Side-chain preferences of a minibinder against a Micrococcaceae DNA specificity protein

The surface covered by the binder is largely helical, with exposed aromatic and aliphatic side chains, stretches of loop and scattered charges. It belongs to a type I restriction modification DNA specificity domain-containing protein from Micrococcaceae, and the binder is a 64-residue pair of helices. All structures here are computed, and every effect on binding is a prediction drawn from them, not a measurement.

Target sequence: MASPLAAVESQSRGKEEDAVATWWTTADLRRIEWKIALATPEPERLFDGVPLADLAIEIKPGKSFDRNTTLTAPADGALPVMTGSGLAGRPITRWMIETPTSSVAEAGDLLIAVVGERANARVAEKRSIIDSGVYRVRLAEPHLTKMVAAFLNGQPGYGLRNILLFGNVIPRVSLKDLGQMRIPESVLRRDAPDGPLEPLAERLERLLWSK

Starting binder: MSFEEKIRKKSEKNLKALKENIEILEEELAKLEPGSEDAEKTKEIIEIFEEAKSQAEKILEKLS

Each variant is made from, and compared with, the template, meaning the best design so far. The starting binder is the first template.

1. E28I+K58F replaces a glutamate resting on target Trp23 and a lysine against target Pro43. The variant is predicted to impair binding. Ile28 reaches Trp24 as well and Phe58 keeps Pro43, but the binder shifts, parting its Gln55 from target Glu42 and its Lys62 from Pro43. These losses may outweigh the added nonpolar contact.

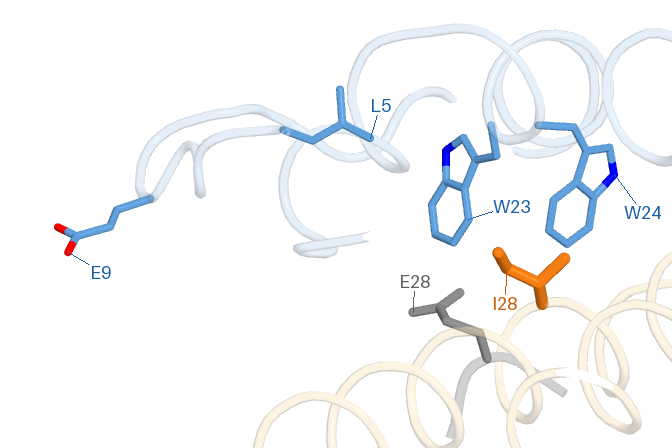
E28I near target Trp23 and Trp24, with the old side chain gray, the new one orange and target residues blue. Throughout, dashed lines are the polar contacts of just the one model drawn; a bond that most other predictions lack is treated as absent in the text.

2. A17Q+I24V alters two residues that have no lasting contact with the target. Predicted binding is essentially unchanged, and the template stays. Although the binder moves, Gln17 only grazes target Ala37 and Val24 remains unengaged, so neither seems to add useful interface.

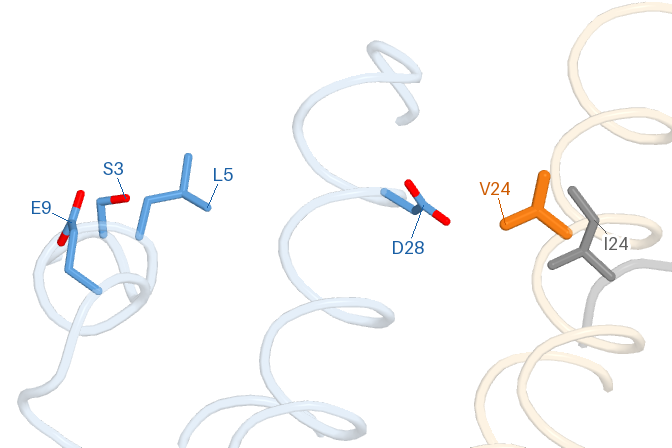
I24V, shown with target Ser3, Leu5, Glu9 and Asp28.

3. F3Y+D38N changes a phenylalanine lying against target Leu164, Asp177 and Gln180, and an aspartate that brushes target Trp24. This pair is predicted to improve binding and becomes the template. As the binder repositions, Tyr3 stays on Leu164 and hydrogen-bonds to the backbone of Leu46 and Gln180, while Asn38 bonds to target Glu16. The hydroxyl plausibly adds a polar anchor without sacrificing the ring, though either edit could be responsible.

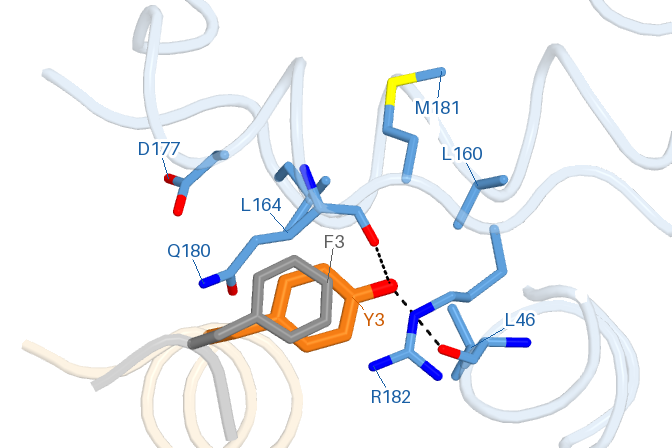
F3Y among target Leu46, Leu164, Asp177 and Gln180.

4. L32G+L63E removes a loop leucine that lies clear of the target and another leucine that touches target Phe47. Binding is predicted to be impaired. Gly32 makes no contact and Glu63 still meets Phe47, so the contacts offer little explanation. A carboxylate may suit the aromatic ring poorly, or glycine may loosen the loop.

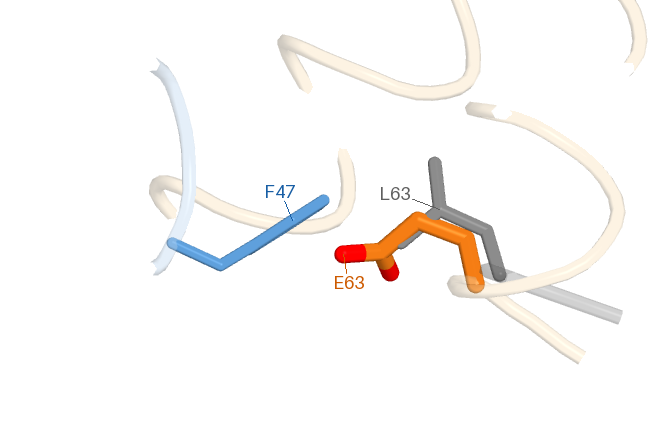
L63E beside target Phe47.

5. In M1F+L63Y, the outgoing methionine touches target Phe166 and the leucine touches target Phe47. The variant is predicted to impair binding severely. Phe1 fails to retain the methionine's contact, whereas Tyr63 remains on Phe47. The lost contact or an awkward fit of the larger tyrosine could be the cause.

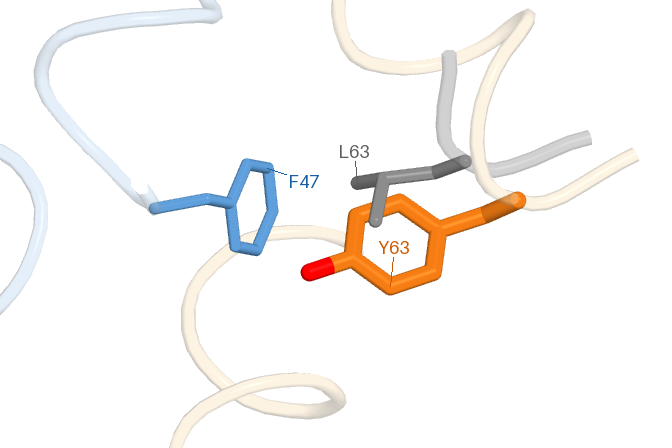
L63Y beside target Phe47.

6. L18Y+E44F puts rings in place of a leucine on target Ala37 and a glutamate on target Leu207. Together they are predicted to impair binding. Both contacts survive, and Tyr18 adds hydrogen bonds to Thr40 and the Ala37 backbone. However, binder Asn14, Ala52 and Gln55 each lose a contact, suggesting that the extra bulk displaces its neighbors.

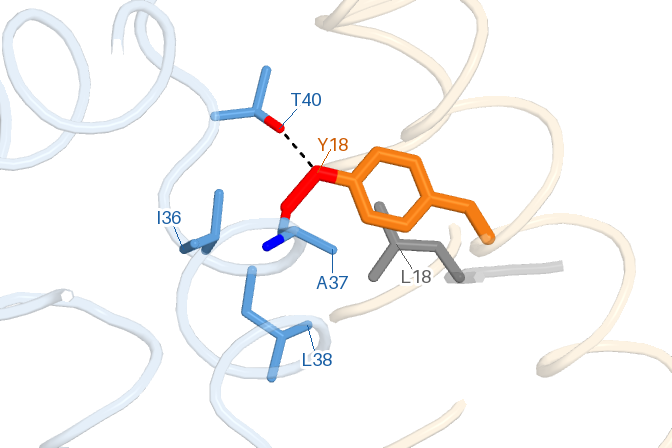
L18Y near target Ile36, Ala37, Leu38 and Thr40.

7. L32V+I59W changes the unengaged loop leucine and an isoleucine seated on target Pro43 and Leu46. A large impairment of binding is predicted. Val32 stays clear of the target. Trp59 reaches Pro41, Pro43 and Phe47 and bonds to the Pro41 backbone, but leaves Leu46. Binder Tyr3 and Ile7 also lose Leu46, so the indole probably crowds a patch that both helices share.

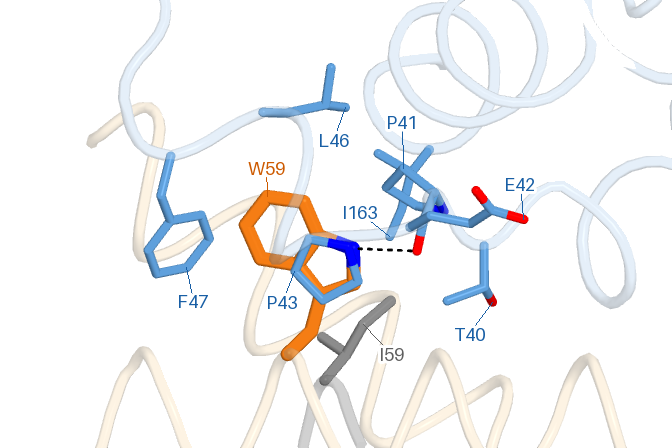
I59W among target Pro41, Pro43, Leu46 and Phe47.

8. Y3M+N38E replaces the tyrosine bonded to the backbone of target Leu46 and Gln180, and the asparagine bonded to target Glu16. The variant is predicted to impair binding. Met3 touches Leu164, Asp177 and Gln180, and Glu38 touches target Val20, but neither retains its predecessor's hydrogen bonds. Nonpolar contact alone appears to be an inadequate substitute.

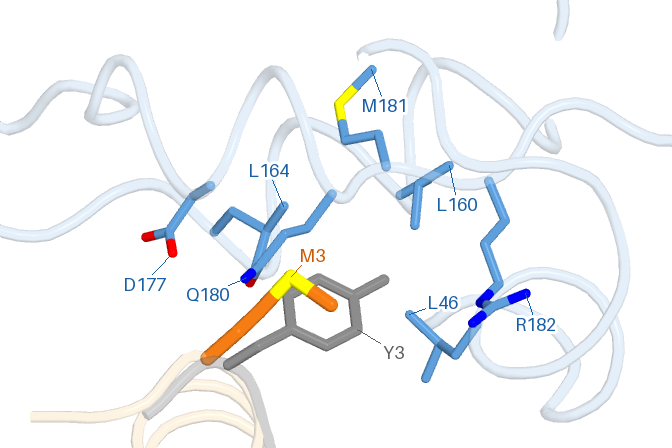
Y3M among target Leu46, Leu164, Asp177 and Gln180.

9. K10E+L32Y alters the free loop leucine and a lysine that lies along target Ile163 and Phe166 while bonding to the Leu165 backbone. The prediction is impaired binding. Tyr32 merely skims target Trp23 and Thr26. Glu10 keeps the side-chain contacts but not the bond, and the binder shifts, breaking the link from its Tyr3 to target Leu46. Glutamate cannot donate a hydrogen bond to a backbone carbonyl, which may account for the decline.

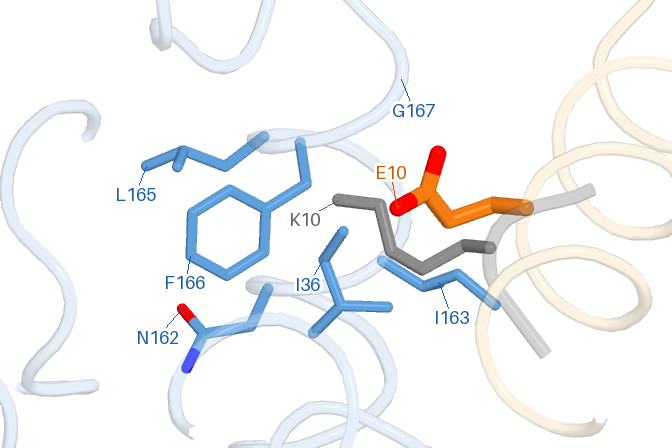
K10E near target Asn162, Ile163, Leu165 and Phe166.

10. N14R+Q55L exchanges an asparagine on target Ala37 and a glutamine against target Thr40 and Glu42. These edits are predicted to improve binding, and both enter the template. Arg14 touches Ile36, Ala37 and Ile163 and hydrogen-bonds to Thr40, Asn162 and the Ile36 backbone. Leu55 keeps the glutamine's partners. Arginine's ability to bridge two target segments is a likely benefit, although the leucine may also contribute.

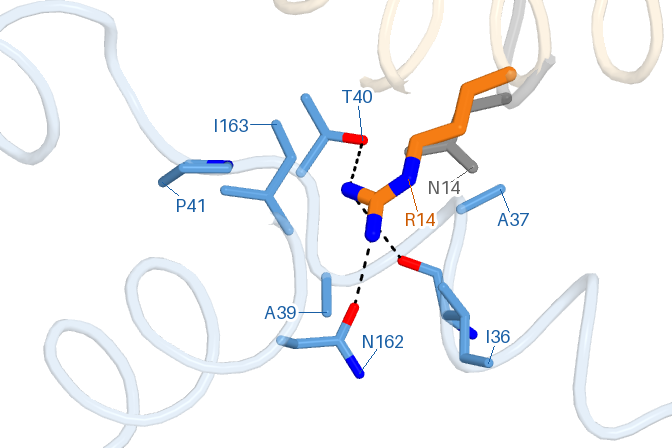
N14R among target Ile36, Ala37, Thr40, Asn162 and Ile163.

11. K6F+I45M replaces a lysine that touches target Phe166 and forms a salt bridge with Asp177, and an isoleucine on target Leu204. Binding is predicted to be greatly impaired. Phe6 lies against Leu164 and Phe166, and Met45 spreads across Trp24, Leu204, Leu207 and Leu208. The broader nonpolar contact seemingly cannot repay the lost salt bridge and the contacts surrendered by binder Ile7 and Lys10.

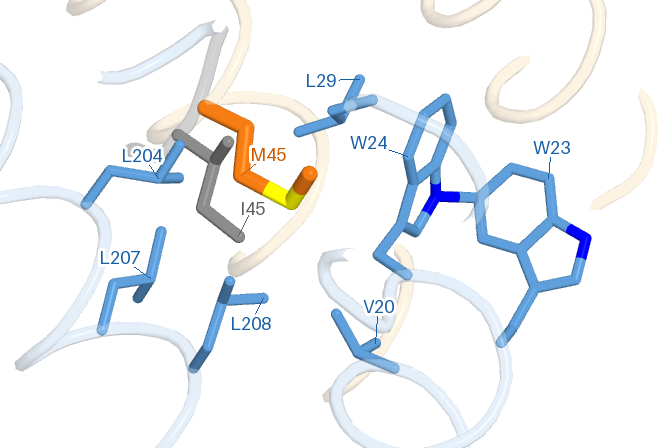
I45M near target Trp24, Leu204, Leu207 and Leu208.

12. Y3F+N38D restores two starting residues. In this template, Tyr3 bonds to the target Leu46 backbone and touches Leu164 and Gln180, while Asn38 has no persistent partner. The reversal is predicted to impair binding sharply. Phe3 keeps the nonpolar contacts without the bond, and Asp38 only brushes target Trp24. Read with variants 3 and 8, this points to the tyrosine hydroxyl, though position 38 changes each time and its charge could also matter.

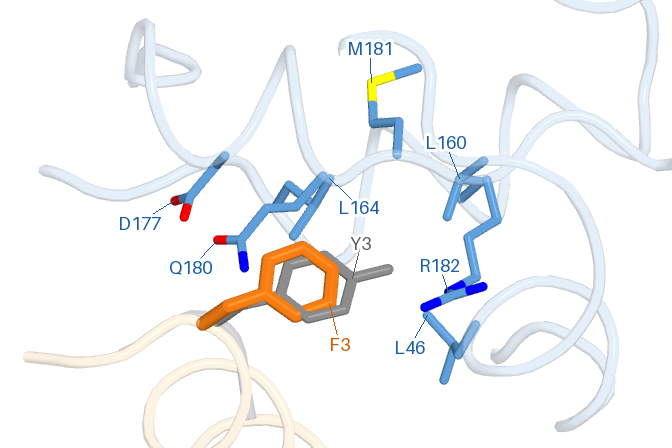
Y3F among target Leu46, Leu164, Asp177 and Gln180.

13. K10R+A17F edits an alanine that makes no stable contact and the lysine that touches target Ile163 and Phe166 and bonds to the Leu165 backbone. The variant is predicted to improve binding and is carried forward. Arg10 hydrogen-bonds to the backbone of Ile163, Leu164 and Leu165, consistent with a preference for donors here. Phe17 covers target Glu33, Trp34 and Ala37, a surface that glutamine scarcely reached in variant 2. Binder Asn21, Glu28 and Phe49 also engage target Trp23. Both edits plausibly help.

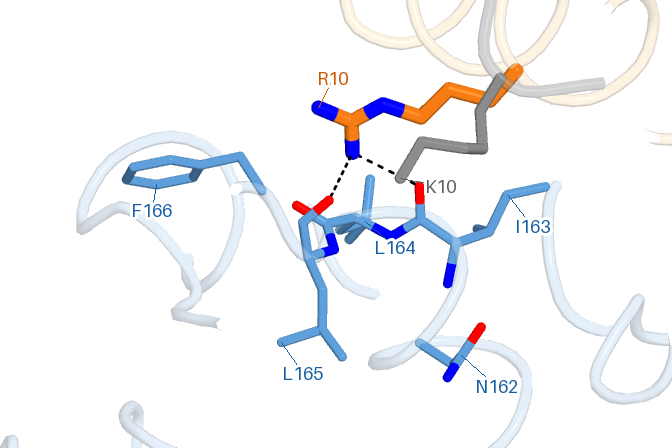
K10R beside the target segment from Asn162 to Phe166.

14. M1F+K62R changes a methionine that now only grazes target Lys176 and a lysine against target Pro43 and Phe47. Improved binding is predicted, and the pair joins the template. Phe1 finds no regular partner, whereas Arg62 stays on Phe47 and forms a salt bridge with target Asp48, the likelier source of the gain. The tolerance of Phe1 here casts suspicion on Tyr63 in variant 5, although the templates differ.

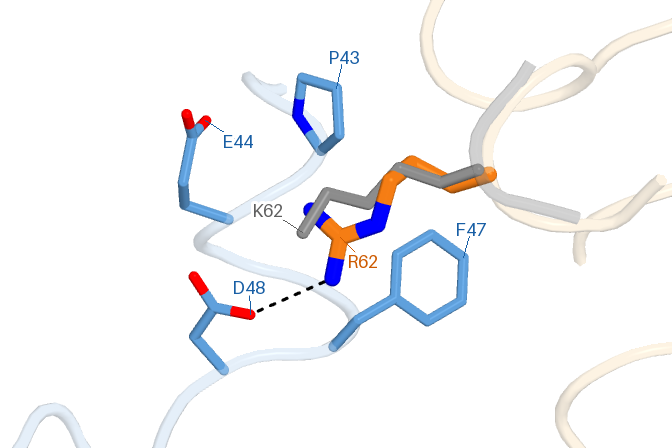
K62R near target Pro43, Glu44, Phe47 and Asp48.

15. E51D+A56K shortens a glutamate that touches target Leu200 and pairs with Arg203, and lengthens an alanine in faint contact with target Thr40. The variant is predicted to impair binding. Asp51 keeps the salt bridge but loses Leu200, and Lys56 bonds to Thr40 and the Ala37 backbone. Binder Tyr3, Arg10 and Arg14 each lose a bond to the target backbone, so the new lysine may be disturbing established anchors.

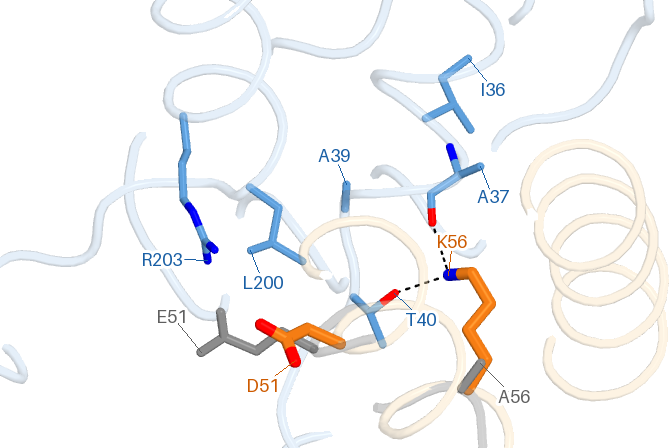
A56K and E51D, shown with target Ala37, Thr40, Leu200 and Arg203.

The best design overall is variant 14, which carries M1F+F3Y+K10R+N14R+A17F+D38N+Q55L+K62R. It is predicted to bind far better than the starting binder, and its interface is modeled with confidence.

Final binder: FSYEEKIRKRSEKRLKFLKENIEILEEELAKLEPGSENAEKTKEIIEIFEEAKSLAEKILERLS

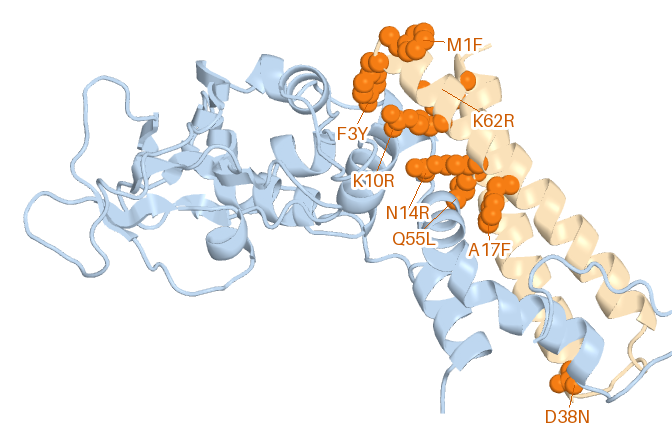
The final complex, with the target pale blue, the binder pale orange and side chains that differ from the start as orange spheres.

On the binder's first helix, the predictions favor hydrogen-bond donors that reach the target backbone: tyrosine at position 3 for Leu46, arginine at 10 for Ile163 and Leu165, and arginine at 14 for Ile36. They also favor a lysine at 6 facing target Asp177 and an aromatic ring at 17 over target Trp34 and Ala37.

The second helix supplies most of the nonpolar contact. Binder Ile45, Ile48 and Phe49 together cover target Trp23, Leu38 and Leu204, while Leu55, Ile59 and Leu63 follow the target from Thr40 to Phe47. Charged partners flank this surface, with glutamate at 51 for target Arg203 and arginine at 62 for target Asp48.

The predictions argue against bulkier residues at binder positions 18, 56, 59 and 63, acids at 10 and 63, and removal of the Tyr3 hydroxyl or the Lys6 charge. Because the edits come in pairs, each of these assignments is an inference. More generally, new contacts tend to be favored when they leave the existing anchors in place.